# A helical minibinder for a Phaeodactylibacter sorting domain protein

The binder covers a patch of β-strands and adjoining loops on the secretion system C-terminal sorting domain-containing protein from Phaeodactylibacter. The strands present nonpolar side chains alongside positively charged ones, and the loops are rich in asparagine.

Target sequence: MMKWIKTGALASLFALITFAAQANTTDNSPMRLLSKVMPDQTLRIQLVNLQQQTATVELTDMNGKTLHRDLIKNHNGYARIYDLNEVEDGRYLLTAKQGDDEVIVVVRIKDGTIMTSDKTRK

Starting binder: SIEEVKERLRKVIEEAAKYDEKEAYVDYLFDMALEIEDDEDKNIVFDLINKVVQAKSPEEAEQVLKEFL

The two are predicted to dock like this:
Amino acid sequence: MMKWIKTGALASLFALITFAAQANTTDNSPMRLLSKVMPDQTLRIQLVNLQQQTATVELTDMNGKTLHRDLIKNHNGYARIYDLNEVEDGRYLLTAKQGDDEVIVVVRIKDGTIMTSDKTRK
Amino acid sequence: SIEEVKERLRKVIEEAAKYDEKEAYVDYLFDMALEIEDDEDKNIVFDLINKVVQAKSPEEAEQVLKEFL
């Protein structure tokens, strides 16, 4: 009788503590955006942890003109090489969206050099 | 197939290990993800990438990939 009561009570209390700890430590975006500038004037873009939920990635100029857009469904991630060799110098926005989660990177092209900003999460 | 993923993954580990940095594993897995056309196999690779990007060292990255094998 007493052995059962002690075991059940401890297991329940431990589970509650575990859930509270997880809730307090989370800055949980369901996805991450990774970018890498390559020497050949290309940009490697990855999304990770999509969990097969619908996502979009879009490259636009500062006026909102779309240069490229992908709709991603049924995948756990995304990988693409963006060839920017014939893209005019200037600033561009790379935006990844999934539900309420949005990550933005500013892409600058100057004299054949690609530079990226830190990611801005909204 | 899972066998094809494992065969390619062995090559990724062999090549990336030469660089002693976690980013080499991410780079080679990126290339692997581009080459694989089967959606189920791609998703396995994307899950491996997600684990490797969370690794704290090249040794941990390698261990994550070897555990899949």

At the start, Phe30 and Leu34 on the binder's second helix rest on target Ala79 and Ile81, while binder Asp27 and Asp31 form salt bridges with target Lys36 and Arg44, respectively. The third helix runs along target residues 74–79 and reaches target Asn49. All structures and outcomes here come from a prediction model rather than from measurement, and real binding may differ.

## 1. Asp31→Trp / Asp47→His

Together, Asp31→Trp / Asp47→His are predicted to weaken binding. On helix 2, Trp31 leans on target Ile81 but gives up the salt bridge to target Arg44, which binder Asp27 picks up. On helix 3, His47 only grazes target Asn76, where the aspartate made a hydrogen bond. Either loss could matter, and the starting binder remains the working design.

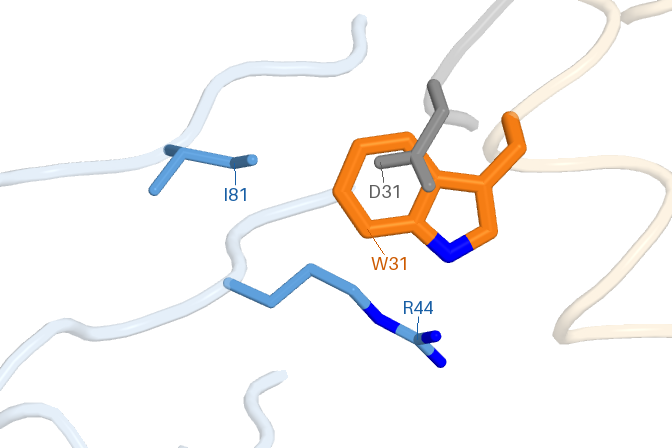
Asp31→Trp beside target Arg44 and Ile81, with the old side chain gray, the new one orange and target residues blue. Throughout, dashed lines are the polar contacts of just the one model drawn; the text counts only contacts that most of the models share.

## 2. Ile49→Lys

With Ile49→Lys, the design is predicted to bind far more weakly. Ile49, on helix 3, only brushes target Gln46 and Val48, yet the lysine variant cannot be placed reliably. Such light contacts do not explain the drop; the isoleucine may support the binder's own fold.

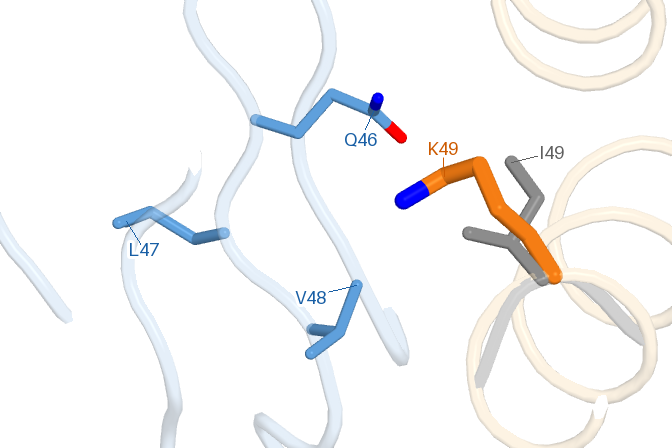
Ile49→Lys laid onto the earlier pose, near target Gln46, Leu47 and Val48.

## 3. Ala33→Val / Asp47→Leu

The pair Ala33→Val / Asp47→Leu is favored by the calculation. Position 33, on helix 2, stays in marginal contact with target Ala79. Leu47 still lies against target Asn76 but cannot hydrogen-bond to it, suggesting that nonpolar contact is enough there. The gain cannot be assigned to either change alone, and both enter the working design.

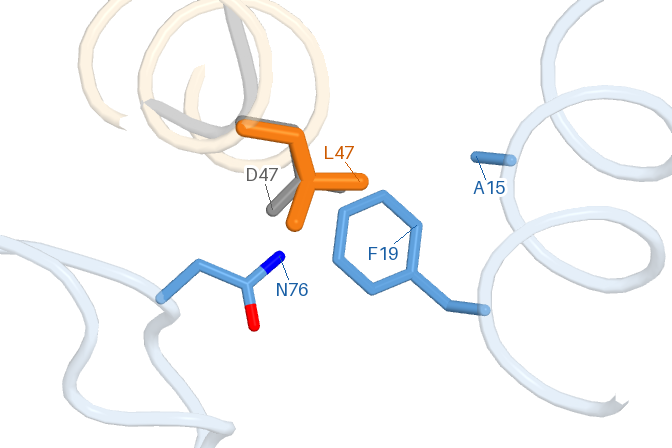
Asp47→Leu near target Ala15, Phe19 and Asn76, with the old binder laid onto the new pose.

## 4. Asn43→Tyr

Asn43→Tyr is predicted to weaken binding greatly. From helix 3, Asn43 hydrogen-bonds to the backbone of target Asn74 and Asn76 and nestles against target His75. A tyrosine ring probably cannot reproduce the fit of this short amide. The binder adopts a different pose, with Tyr43 against target Lys119.

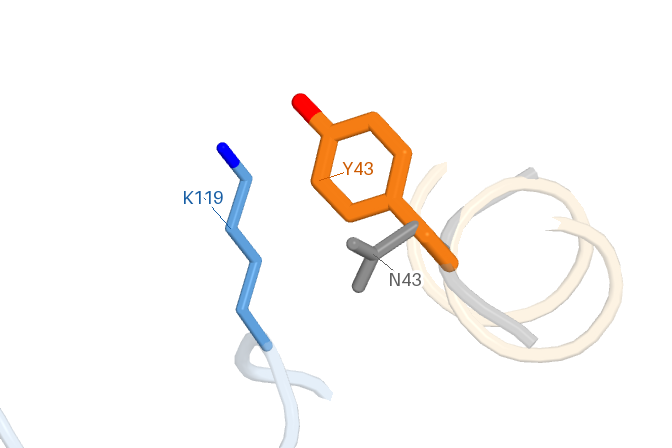
Asn43→Tyr beside target Lys119, with the old binder laid onto the new pose.

## 5. Asp39→Asn

Asp39→Asn leaves predicted binding about the same. Either side chain at this helix 3 position rests against target His75, so the negative charge appears unnecessary. The working design keeps Asp39.

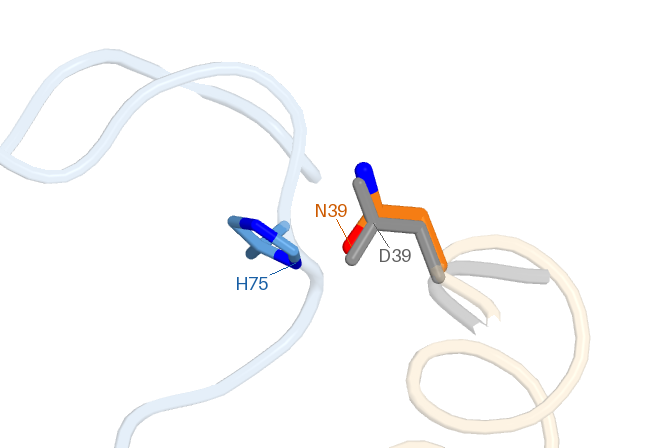
Asp39→Asn beside target His75.

## 6. Asn50→Tyr

The design with Asn50→Tyr is predicted to bind more tightly. Asn50, on helix 3, contacts target Val48 and Asn49 and hydrogen-bonds to the latter. Tyrosine keeps both neighbors and extends to target Asp27, touching it and forming its hydrogen bond there instead. A broad ring with a polar tip seems to suit this junction of strand and loops. Tyr50 is carried forward.

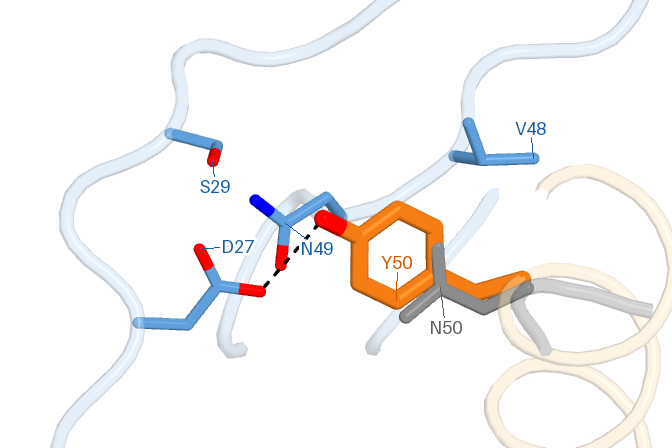
Asn50→Tyr among target Asp27, Ser29, Val48 and Asn49.

## 7. Phe30→Glu

Phe30→Glu is strongly disfavored by the calculation. The phenylalanine spans target Arg44, Gln46, Ala79 and Ile81, and with glutamate no dependable complex emerges. Although an acid could in principle pair with the arginine, it is probably a poor cover for the nonpolar surface beside it.

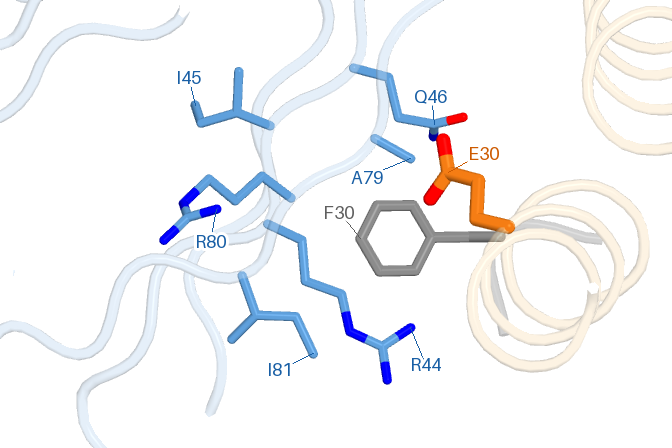
Phe30→Glu laid onto the earlier pose, near target Arg44, Gln46, Ala79 and Ile81.

## 8. Tyr50→Leu

Tyr50→Leu is predicted to weaken binding sharply. Leucine lacks the reach and the hydroxyl with which tyrosine bonds to target Asp27, which may be why the original arrangement is lost. The binder docks differently, with Leu50 against target Ile104 and Ser117.

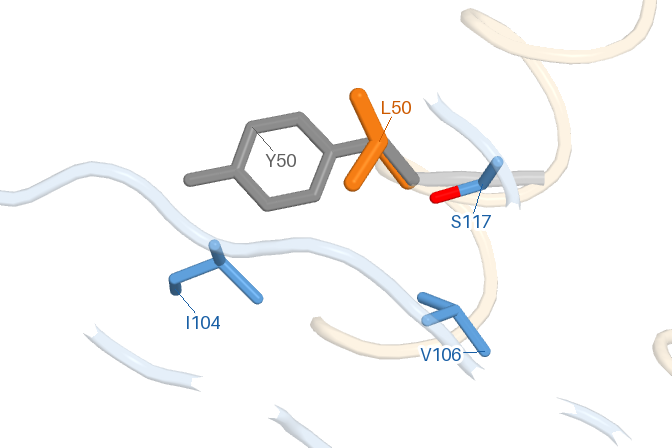
Tyr50→Leu near target Ile104, Val106 and Ser117, with the old binder laid onto the new pose.

## 9. Leu47→His

After Leu47→His, the design is predicted to bind more weakly. In the working design, binder Leu47 now contacts target Phe19, Ala23 and Asn76, whereas histidine only skims target Gln22 and Asn76. The more polar ring seems to fill this space less well, so leucine stays.

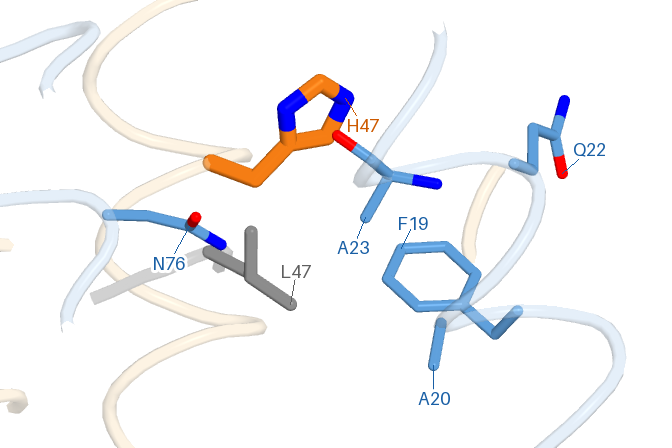
Leu47→His among target Phe19, Gln22, Ala23 and Asn76.

## 10. Asp39→Glu / Tyr50→Leu

The combination Asp39→Glu / Tyr50→Leu is heavily disfavored by the calculation. The old residues engage target His75 and target Asp27, Val48 and Asn49, respectively; the new design has no trustworthy placement. Leu50 alone is very costly in design 8 and could account for this, leaving the effect of Glu39 unknown.

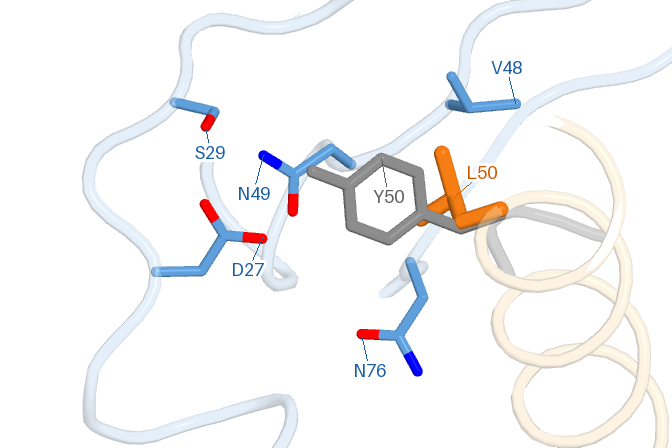
Tyr50→Leu laid onto the earlier pose, near target Asp27, Val48 and Asn49.

## 11. Lys51→Ala

Lys51→Ala is predicted to weaken binding. The lysine, on helix 3, lies against target Phe19, while alanine makes no consistent contact. The binder shifts, and its Tyr50 no longer presses against target Asp27. Lysine's long hydrocarbon stem may help position the helix.

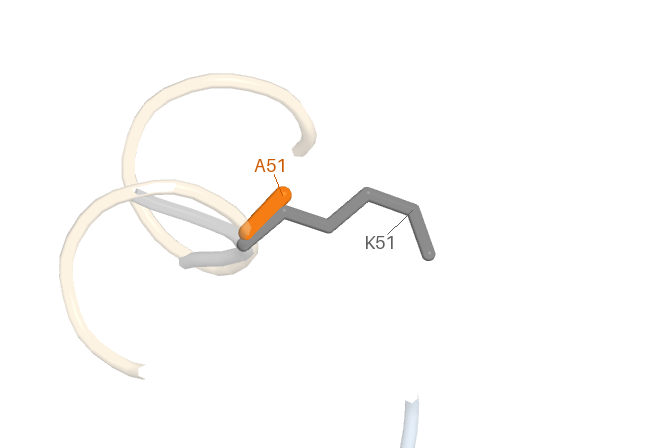
Lys51→Ala with the old binder laid onto the new pose and no target residue close enough to draw.

## 12. Asn43→Lys

With Asn43→Lys, the design is predicted to bind much more weakly, and its position on the target becomes uncertain. Lysine can donate hydrogen bonds, but it is long, flexible and charged. It probably cannot match the way asparagine meets the backbone of target Asn74 and Asn76.

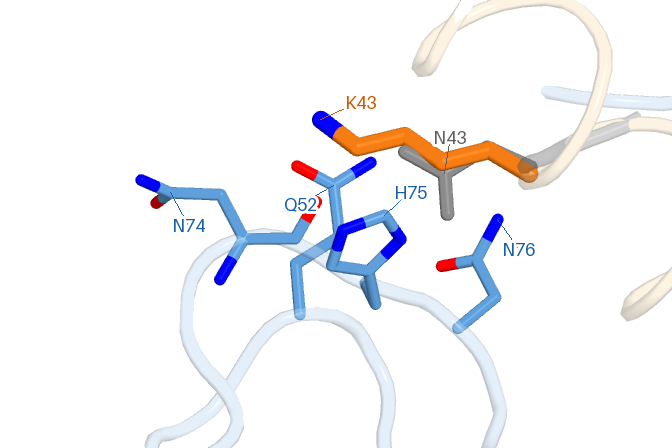
Asn43→Lys laid onto the earlier pose, near target Gln52, Asn74, His75 and Asn76.

## 13. Ile2→Leu / Phe46→Val

Ile2→Leu / Phe46→Val is predicted to weaken binding severely, leaving no well-defined complex. Ile2, on helix 1, touches target Ser12, and Phe46, on helix 3, covers target Asn76, Gly77, Tyr78 and Ala79. Trading that broad ring for a small branched side chain is the likelier cause, though the two changes are not tested separately.

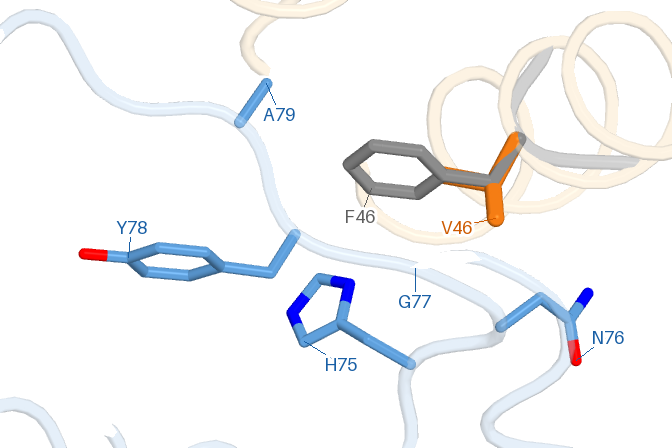
Phe46→Val laid onto the earlier pose, beside target His75 through Ala79.

## 14. Phe46→Tyr

Phe46→Tyr is predicted to strengthen binding. The ring stays over target Asn76, Gly77 and Tyr78, exchanging contact with target Ala79 for target His75. Glycine leaves the backbone open to a flat ring, and the added hydroxyl may suit the polar loop nearby. Binder Tyr50 loses its packing against target Asp27 but keeps the hydrogen bond. Tyr46 joins the working design.

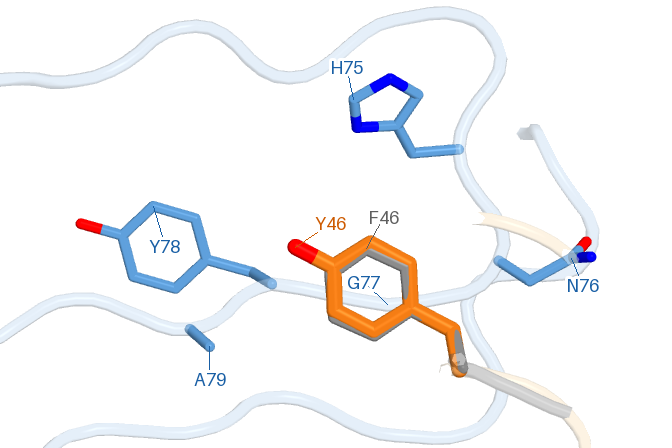
Phe46→Tyr beside target His75 through Ala79.

## 15. Tyr50→Ser

Tyr50→Ser is disfavored by the calculation. The tyrosine now hydrogen-bonds to target Asp27 and Asn49, whereas serine hardly reaches target Val48 and Asn49, and the binder shifts. A hydroxyl appears insufficient without the ring that carries it across the gap.

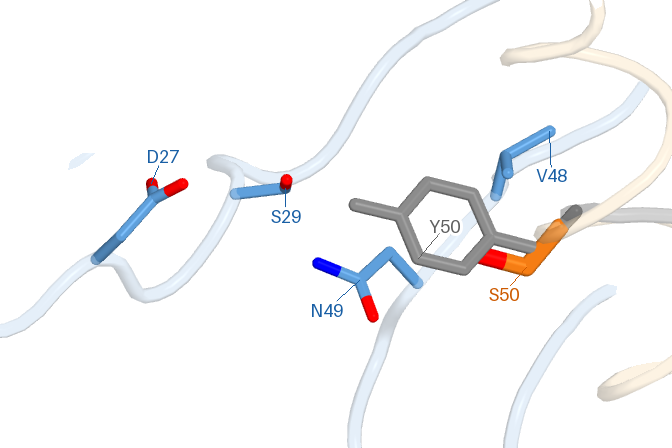
Tyr50→Ser among target Asp27, Ser29, Val48 and Asn49.

## 16. Asn43→Tyr

Retried with Tyr46 and Tyr50 in the binder, Asn43→Tyr is again predicted to weaken binding greatly. The bonds to the backbone of target Asn74 and Asn76 disappear, and Tyr43 meets target Lys119 in a different pose. The gains elsewhere on helix 3 apparently cannot compensate.

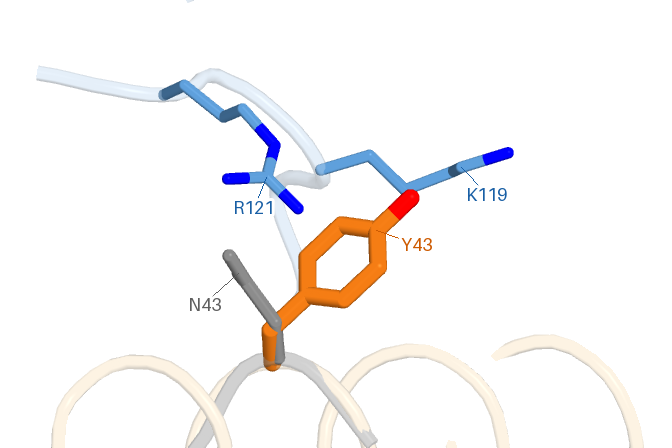
Asn43→Tyr near target Lys119 and Arg121, with the old binder laid onto the new pose.

## 17. Tyr46→His / Val53→Glu

The design carrying Tyr46→His / Val53→Glu is predicted to bind far more weakly. His46 loses contact with target His75 but hydrogen-bonds to the backbone of target Gly77. Further along helix 3, where valine made only glancing contacts, Glu53 forms a salt bridge with target Arg32 and rests on target Leu34. Meanwhile, binder Asp31 loses its bridge to target Arg44. The new polar contacts seem not to repay the losses, and neither change can be singled out.

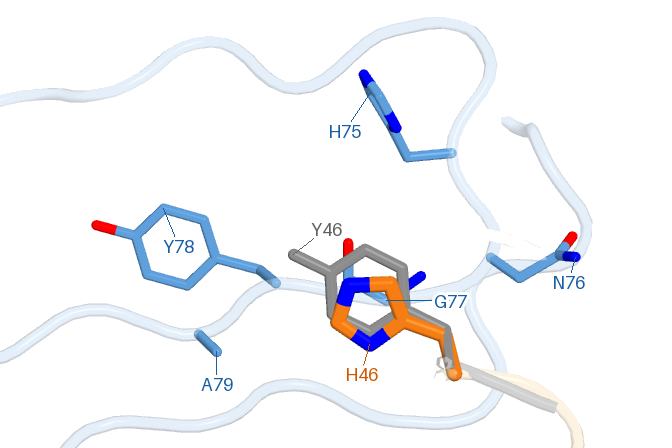
Tyr46→His beside target His75 through Ala79.

## 18. Leu34→Lys

The binder change Leu34→Lys is strongly disfavored by the calculation. Leucine covers target Ala79 and Ile81, a nonpolar patch where burying a charge is likely to be costly. The binder takes another pose, with Lys34 against target Met115 and near the like charge of target Arg108.

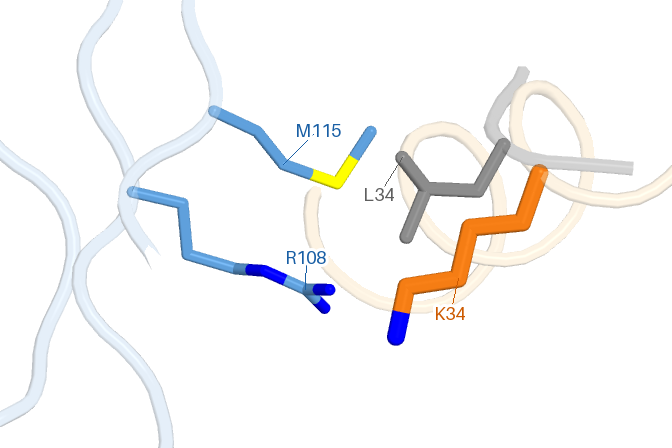
Leu34→Lys near target Arg108 and Met115, with the old binder laid onto the new pose.

## The resulting binder

Design 14 is the best overall and is predicted to bind far more tightly than the starting binder. It carries Ala33→Val / Phe46→Tyr / Asp47→Leu / Asn50→Tyr, and its interface is modelled with confidence.

Final binder: SIEEVKERLRKVIEEAAKYDEKEAYVDYLFDMVLEIEDDEDKNIVYLLIYKVVQAKSPEEAEQVLKEFL

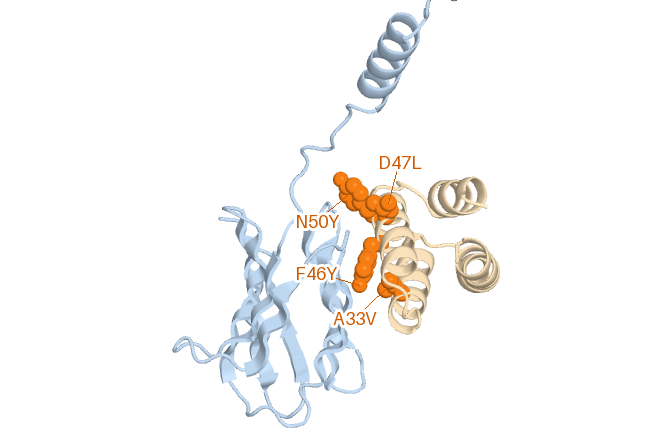
The final complex, with the target pale blue, the binder pale orange and side chains that differ from the start as orange spheres.

## What this target wants from a binder

On helix 2, the predictions favor nonpolar side chains, Phe30 and Leu34, over target Ala79 and Ile81. Beside them, binder Asp27 and Asp31 pair with target Lys36 and Arg44, although neither acid is changed on its own.

On helix 3, they favor the short amide of Asn43 against the target's loop backbone, an aromatic ring at 46 (tyrosine over phenylalanine) across target Gly77, and a tyrosine at 50 that reaches target Asp27 and Asn49. Leucine is preferred to histidine at 47 and lysine to alanine at 51, while 39 accepts aspartate or asparagine.

The predictions argue against putting charges in place of binder Phe30, Leu34 or Ile49, long or bulky residues at 43, and shorter residues at 50. Valine and histidine at 46 also fare poorly, though each is seen only alongside another change.